# A nanobody against a Hyphomicrobiales tail assembly chaperone

The surface this nanobody covered on the Hyphomicrobiales tail assembly chaperone comprised a proline-rich loop near the N-terminus, a largely hydrophobic face formed by neighbouring helices, and a charged helical stretch beyond it.

Target sequence: MEQIPDEPEPLPGAELYLSAFHDLSGDRQYGAMGGAGPIPWLALDRWAGRAGLDGDDFDRLVRMVRAVDAEWLADQAERAEAERQRQKRD

Starting nanobody: QVQLQESGGGLVQAGGSLRLSCAGSGRTRHIFYMAWFRQAPGKEREFVSSILTFIDFPVYRDSVKGRFTIARDNAANAVYLQMNSLKPEDTAVYYCAALLLVSLRYYWGQGTQVTVSS

Predicted structure:
Amino acid sequence: MEQIPDEPEPLPGAELYLSAFHDLSGDRQYGAMGGAGPIPWLALDRWAGRAGLDGDDFDRLVRMVRAVDAEWLADQAERAEAERQRQKRD
Amino acid sequence: QVQLQESGGGLVQAGGSLRLSCAGSGRTRHIFYMAWFRQAPGKEREFVSSILTFIDFPVYRDSVKGRFTIARDNAANAVYLQMNSLKPEDTAVYYCAALLLVSLRYYWGQGTQVTVSS
Repeated sequence: MEQIPDEPEPLPGAELYLSAFHDLSGDRQYGAMGGAGPIPWLALDRWAGRAGLDGDDFDRLVRMVRAVDAEWLADQAERAEAERQRQKRD
Repeated sequence: QVQLQESGGGLVQAGGSLRLSCAGSGRTRHIFYMAWFRQAPGKEREFVSSILTFIDFPVYRDSVKGRFTIARDNAANAVYLQMNSLKPEDTAVYYCAALLLVSLRYYWGQGTQVTVSS
């Protein structure tokens, strides 16, 4: 059973990216069939600007958020495919 | 569920080296961040080092910078901590932690003892 700390632990090296990914996930667009799209570039750029990120900090944010988003989308696609296969067999 | 297993601890003389390993099993694809923490007797658990899964961005506590190196092996679902120039004050139980992207929960290993003698 996983252990959850009584208080939130500091997340050195992760807090910024988690906040960005969490906030930006609300800006996704979904297709007519409900499929999730990527976090829009304009939303990511605006978020970084409000956070005061430039130079290397901006580049790292973009690379990190895009990598996390790509993994999230791949996981969503796998889940959707698995569900389609279950329904075909039933 | 993710399970973490640390290894590589032991007894070493001051100035020596150890390499800790943390192997993850289970649904590890969603691991976003892996870290090492340590806890000496009578002290609070403290951060040692962390690394993100998707980009090369290691972070270290100041007291270990230049002596410890964190590395990841995503194919093996593992993270390593190379500890060089060990000091008696590095003596602690070292814990591996992983943070899952979706749940934002830490999963913790059982810990591995590192003892650095004078």

Residues are numbered sequentially along each chain, without an antibody numbering scheme. All structures and effects described here were predicted by computation, and none was checked in an experiment.

In the starting model, the target's loop residues L11 and P12 met binder residues including Y33, F47 and L99. The helical face, including A14, Y17, L18, F21, M64 and V68, lay against the binder's F32, L52, F54 and L101. Farther along, the target's E71, D75 and E78 faced R29 and H30 of CDR1. Each candidate was made from the best design so far and compared with it.

## The edges of the site and the helical face

The first candidate combined R27Y in CDR1 with F57Q in CDR2, and predicted affinity was essentially unchanged. The binder's R27 had been near the like-charged target residue R79, while the tyrosine found no steady partner. F57 had rested against the target's R60, whereas glutamine only grazed R60 and Y17. Relief of repulsion may have offset lost packing, or both changes may have mattered little. Neither was kept.

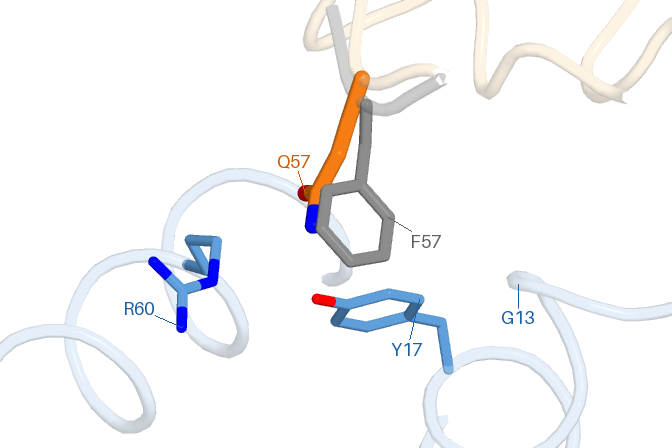
F57Q beside target G13, Y17 and R60, with the old side chain gray, the new one orange and target residues blue. Throughout, dashed lines are the polar contacts of just the one model drawn; the discussion ignores those that don't recur across predictions.

L101V in CDR3 also left predicted affinity about where it was. Leucine had reached the target's F21 and V68, and the shorter valine retained only V68. The patch apparently tolerated a smaller hydrophobic residue, but the starting design stayed in place.

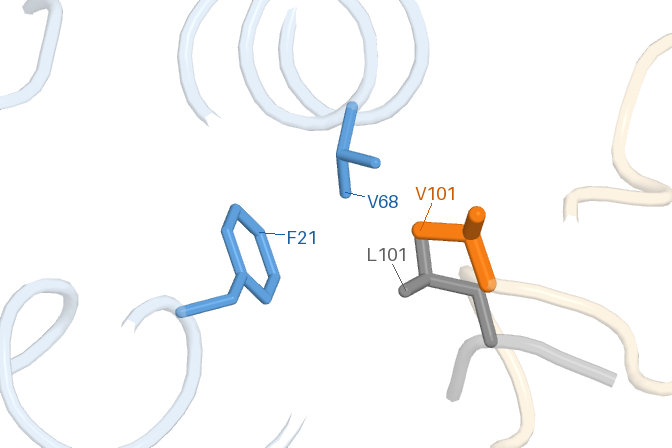
L101V with target F21 and V68.

Pairing R105E with Y106N in CDR3 made no appreciable difference to predicted affinity. The binder's R105 had formed a salt bridge with the target's E2 and touched I4, contacts that glutamate gave up. Asparagine at 106 lay against the target's P8, where tyrosine had met L11. The hold on the extreme N-terminus therefore seemed dispensable. These mutations were also set aside.

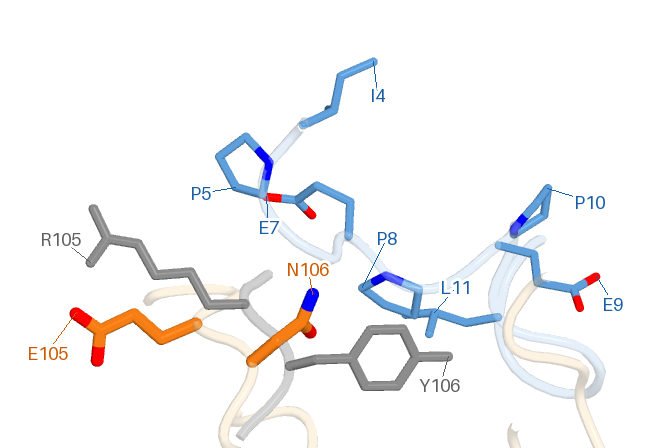
Y106N and R105E near target I4, P5 and E7 through L11.

With F32S in CDR1 and L52I in CDR2, predicted affinity fell. The binder's F32 had contacted the target's A14, L18 and M64, and L52 had contacted A14, Y17 and M64. The candidate could not be placed reliably, so its new contacts were unknown. Replacing a large ring with a small polar group plausibly weakened the hydrophobic centre, although the change in branching at 52 could also have contributed.

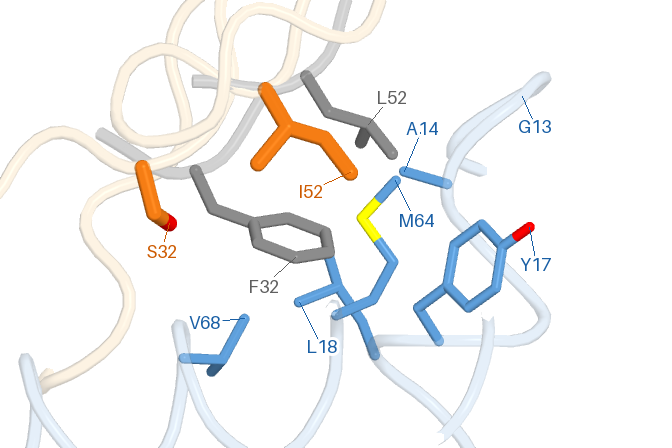
L52I and F32S with target A14, Y17, L18, M64 and V68.

## The acidic stretch and its hydrophobic neighbours

H30L in CDR1 raised predicted affinity. Histidine had hydrogen-bonded to the target's D75. Leucine gave up that bond but lay against both E71 and D75, and the binder's R29 gained contact with D75. Acidic side chains have nonpolar stems, and covering them may have been worth more than an exposed hydrogen bond competing with water. This became the best design so far.

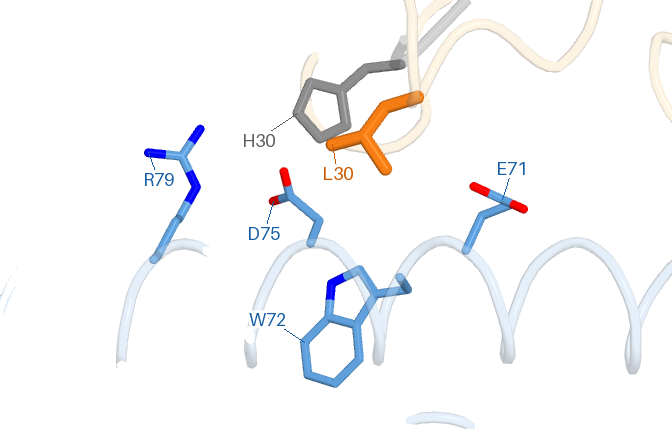
H30L among target E71, W72, D75 and R79.

Predicted affinity dropped when R29Y was combined with L104F in CDR3. The binder's R29 had formed salt bridges with the target's E71 and E78, which tyrosine merely brushed. Phenylalanine at 104 touched the target's L18, as leucine had. Lost charge pairing was the likelier cause, though the mutations were not separated.

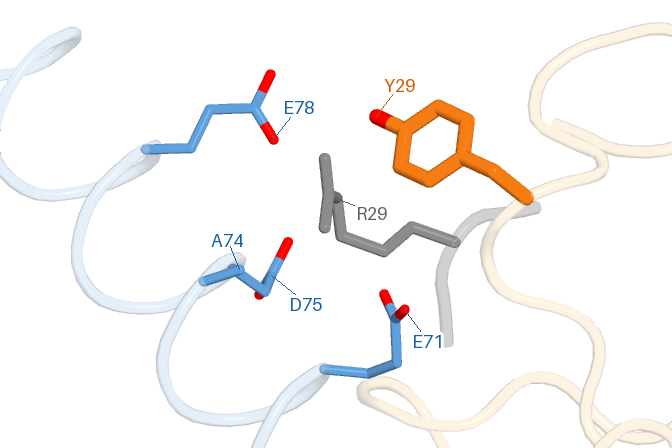
R29Y facing target E71, A74, D75 and E78.

R29E together with F57S likewise lowered predicted affinity. Glutamate brought a negative charge to an acidic surface, lost the arginine's salt bridges and made only faint contact with the target's R79. The binder's R27 and L30 also lost their contacts with D75, while serine at 57 scarcely reached the target's R60. The charge reversal probably unsettled CDR1, with a possible further cost from removing the ring at 57.

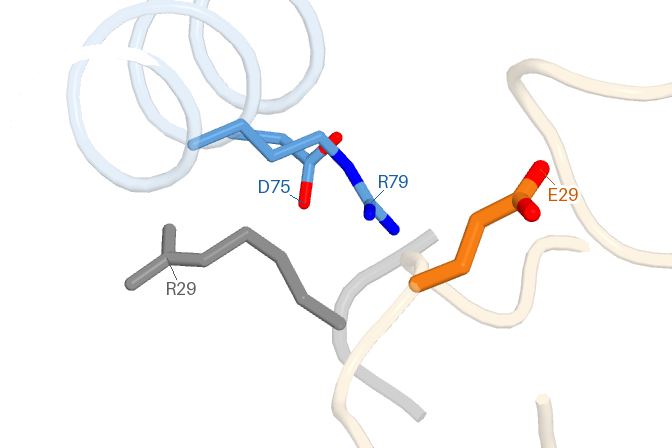
R29E near target D75 and R79, with the old binder laid onto the new pose.

The candidate carrying F32R and L101Y showed a large fall in predicted affinity. The binder's F32 had covered the target's L18 and M64, and L101 had covered F21 and V68. No dependable binding geometry emerged for the replacements. Burying arginine on this nonpolar face would be expected to be costly, but the tyrosine's share could not be determined.

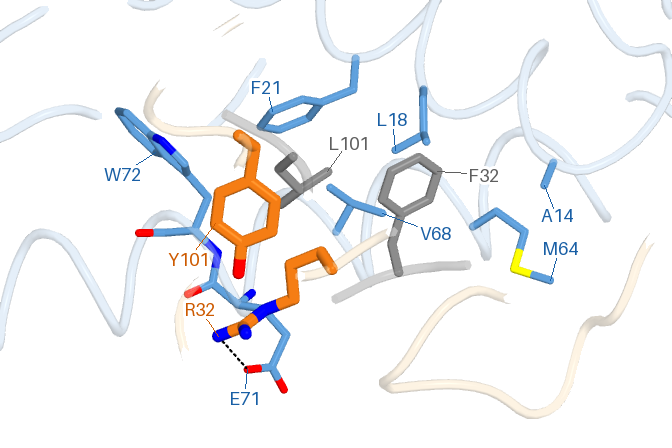
L101Y and F32R with target L18, F21, M64, V68 and nearby residues.

R27W with S103R in CDR3 reduced predicted affinity. In the best design so far, the binder's R27 formed salt bridges with the target's D75 and E78, despite the nearby R79. Tryptophan made no lasting contact, and neither residue at 103 engaged the target. Losing those bridges could explain why this pair cost more than the one containing R27Y, made before R27 had formed them.

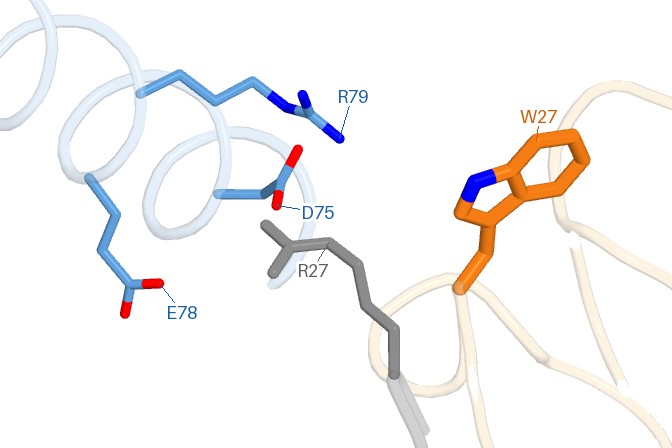
R27W near target D75, E78 and R79.

## The hydrophobic face around target M64

Predicted affinity rose with F54A in CDR2 and L101V. The binder's F54 had spread over the target's M64, A67, V68 and E71, whereas alanine touched only M64. Valine at 101 retained both F21 and V68, and the binder's R29 gained the target's A74. The smaller contact area did not explain the gain, though removing bulk may have let the loops settle better. L101V had been neutral earlier, pointing toward F54A, but the two could have acted together. Both were carried forward.

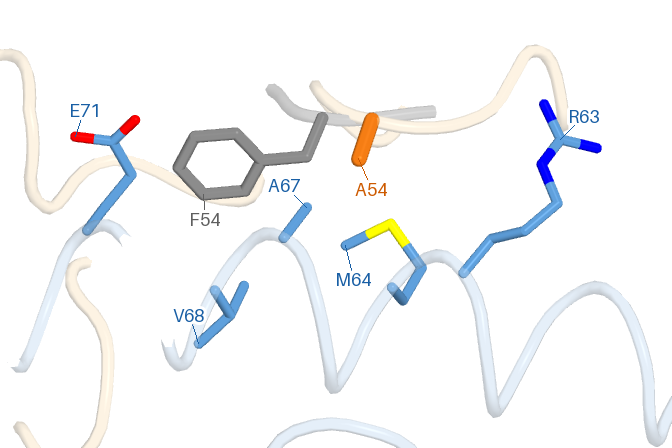
F54A beside target R63, M64, A67, V68 and E71.

F32L combined with V101T brought predicted affinity down. Leucine kept the phenylalanine's contacts with the target's L18 and M64 and added V68, while threonine retained F21 and V68. The contacts gave no clear explanation. The pair did remove an aromatic ring and introduce a hydroxyl against a nonpolar surface.

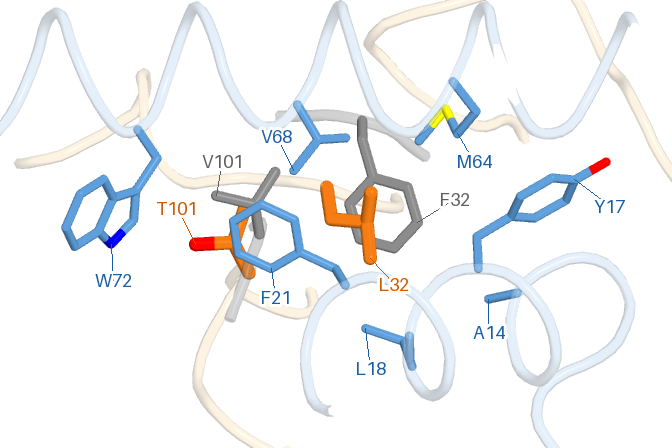
F32L and V101T with target L18, F21, M64, V68 and their neighbours.

F32L alone caused a steep fall in predicted affinity. Leucine still touched the target's L18 and M64, so the same partners were evidently not enough. A broad, flat ring probably filled this space better than a branched chain. The loss exceeded that of the preceding pair, so V101T could not be called harmful.

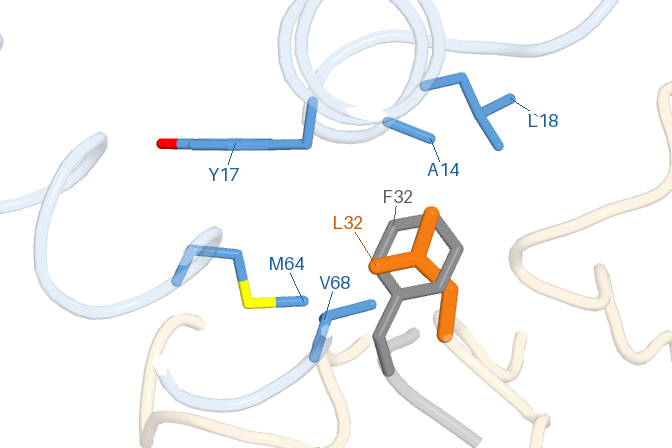
F32L against target A14, Y17, L18, M64 and V68.

L30V with F32Y also lowered predicted affinity sharply. Valine kept the leucine's contact with the target's D75, and tyrosine kept L18 and M64 while adding V68. These contacts did not account for the fall. The added hydroxyl may have been poorly accommodated on the hydrophobic face, although the shorter residue at 30 could have shared the responsibility.

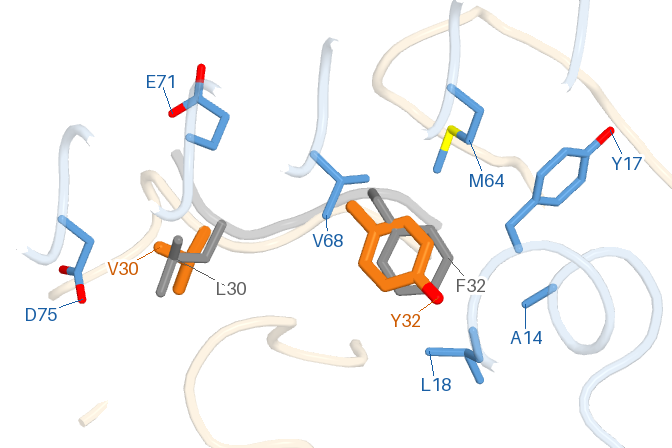
F32Y and L30V with target L18, M64, V68, D75 and surrounding residues.

## The proline-rich loop and the adjoining helices

L104G and Y106R in CDR3 together increased predicted affinity. The binder's L104 no longer had a steady partner, and glycine only skimmed the target's L18. Arginine at 106 preserved the tyrosine's contacts with the target's P8 and L11 and added a hydrogen bond to the E9 backbone. The binder's framework residue R45 also gained a salt bridge with E9. Arginine seemed well suited here, with a long stem for packing and a tip that donates hydrogen bonds, but glycine may have helped by freeing CDR3. Both mutations entered the best design so far.

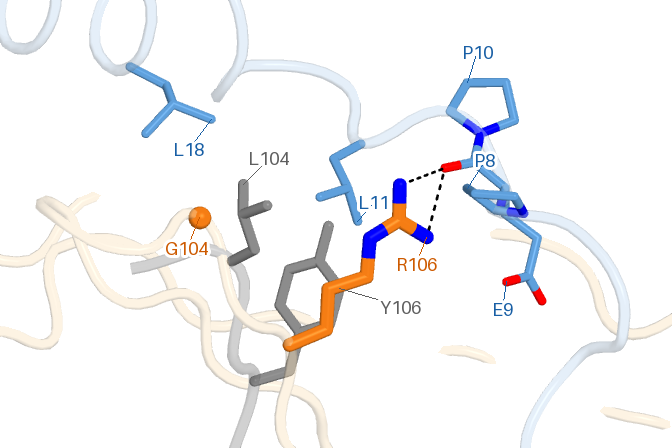
Y106R and L104G with target P8, E9, P10, L11 and L18.

After the single mutation R29N, predicted affinity fell. The binder's arginine had run along the target's E71, A74 and D75 and formed salt bridges with E71 and E78. The short, neutral asparagine barely reached E71. This isolated a cost at position 29 and suggested, in line with the tyrosine and glutamate candidates, that a long, positive side chain mattered.

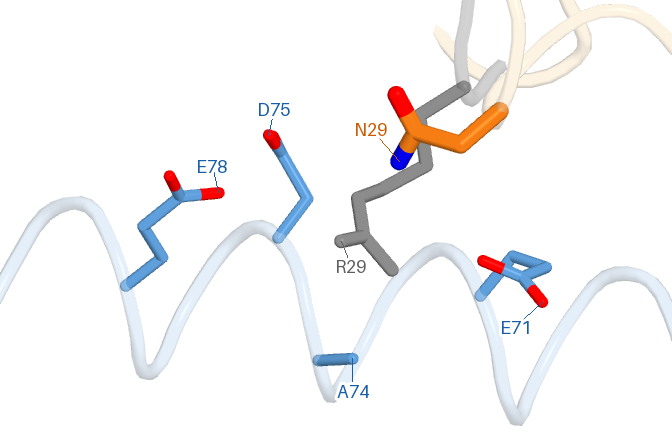
R29N opposite target E71, A74, D75 and E78.

Y33A in CDR1 with R105K weakened predicted affinity. The binder's Y33 had lain along the target's L11 through A14 and hydrogen-bonded to the P12 backbone. Alanine left only faint contacts with L11 and A14. Other binder residues picked up L11, but the bridge from the binder's R45 to the target's E9 disappeared. Neither residue at 105 made steady contact, so losing the tyrosine was the probable cause.

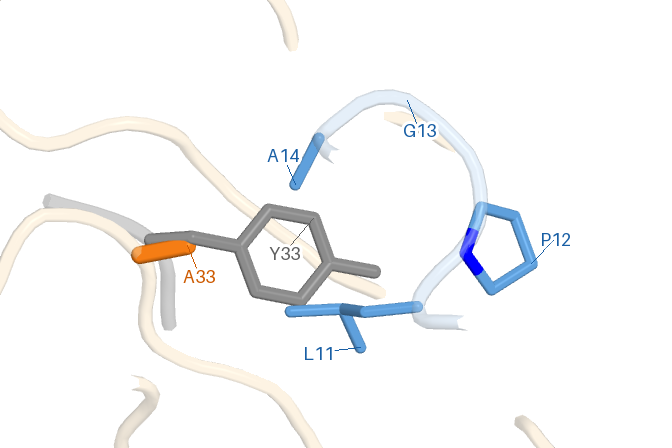
Y33A beside target L11, P12, G13 and A14.

Predicted affinity held roughly level with R29K and V101W. Lysine kept the salt bridge to the target's E78 but lost the one to E71. Tryptophan extended the valine's contacts with F21 and V68 to the target's Y17, L18 and M64, while the binder's F32 lost A14 and L18. The larger ring seemed partly to take over its neighbour's surface, and gains and losses may have cancelled. The pair was not retained.

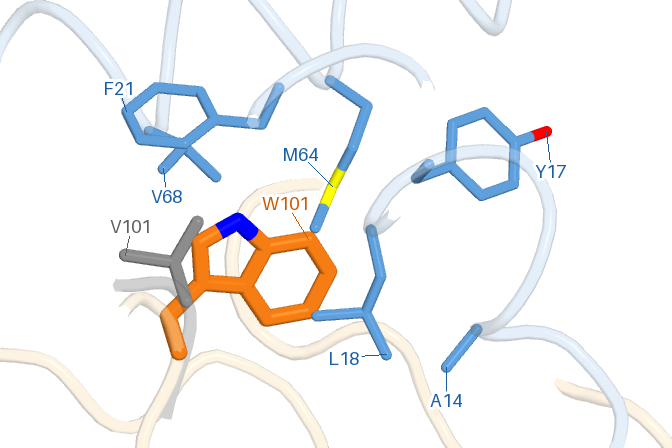
V101W against target A14, Y17, L18, F21, M64 and V68.

Combining F32L with R105K produced a large drop in predicted affinity. The binder's F32 now spanned the target's A14, Y17, L18 and M64, of which leucine kept only L18 and M64. Position 105 again had no steady partner before or after. The result matched the earlier cost of F32L alone.

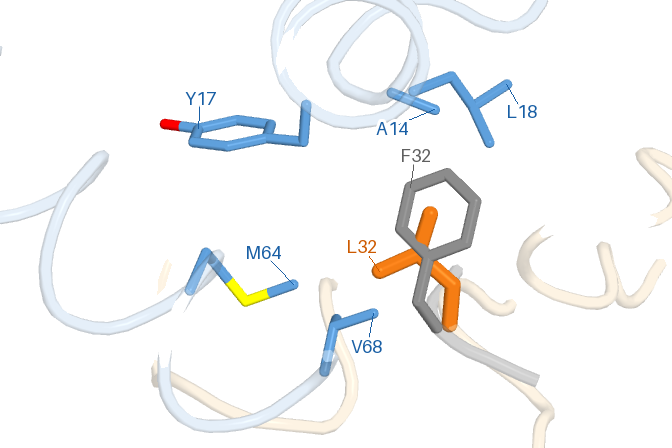
F32L with target A14, Y17, L18, M64 and V68.

For F32L with F57Y, predicted affinity again fell steeply. Leucine retained the target's Y17, L18 and M64 but lost A14, and tyrosine at 57 rested against the target's R60 as phenylalanine had. Given its effect in isolation, F32L was probably responsible for most of the loss.

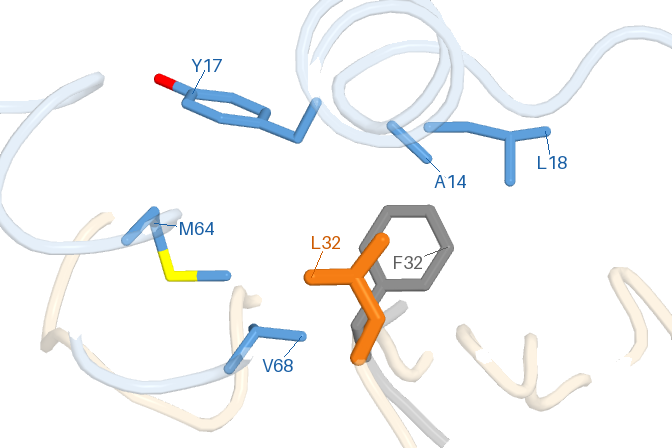
F32L alongside target A14, Y17, L18, M64 and V68.

## What this target wants from a binder

The best design overall carried H30L, F54A, L101V, L104G and Y106R. Its predicted affinity was far above that of the starting nanobody, and its interface was modelled with moderate confidence.

Final nanobody: QVQLQESGGGLVQAGGSLRLSCAGSGRTRLIFYMAWFRQAPGKEREFVSSILTAIDFPVYRDSVKGRFTIARDNAANAVYLQMNSLKPEDTAVYYCAALLVVSGRRYWGQGTQVTVSS

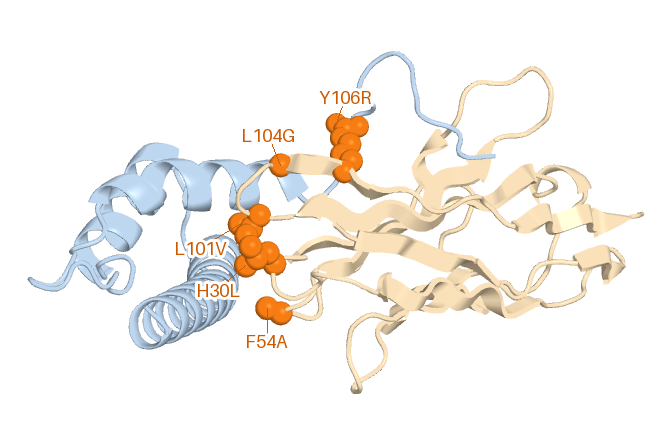
The whole final complex, with the target pale blue, the binder pale orange and side chains that differ from the start as orange spheres.

On the hydrophobic face, the predictions favored phenylalanine at binder position 32, against the target's A14, Y17, L18 and M64. Every candidate that replaced it lost predicted affinity, even with leucine or tyrosine. Beside it, the favored design kept L52 and had small hydrophobic residues at 54 and 101. Position 101 appeared to tolerate a range of sizes, but extra bulk brought no evident gain.

Along the target's E71, D75 and E78, the predictions favored a long, positive side chain at binder position 29, leucine at 30 and, less certainly, arginine at 27. Neutral or acidic replacements at 29 were disfavored.

At the proline-rich loop, they favored tyrosine at binder position 33 and arginine at 106, the latter introduced together with glycine at 104. Both the tyrosine and the arginine combined packing with a hydrogen bond to the target's backbone, whereas reaching the extreme N-terminus from position 105 seemed unnecessary. The changes the predictions argued against most clearly were replacing the binder's F32, removing the positive charge at 29 and, probably, shortening Y33.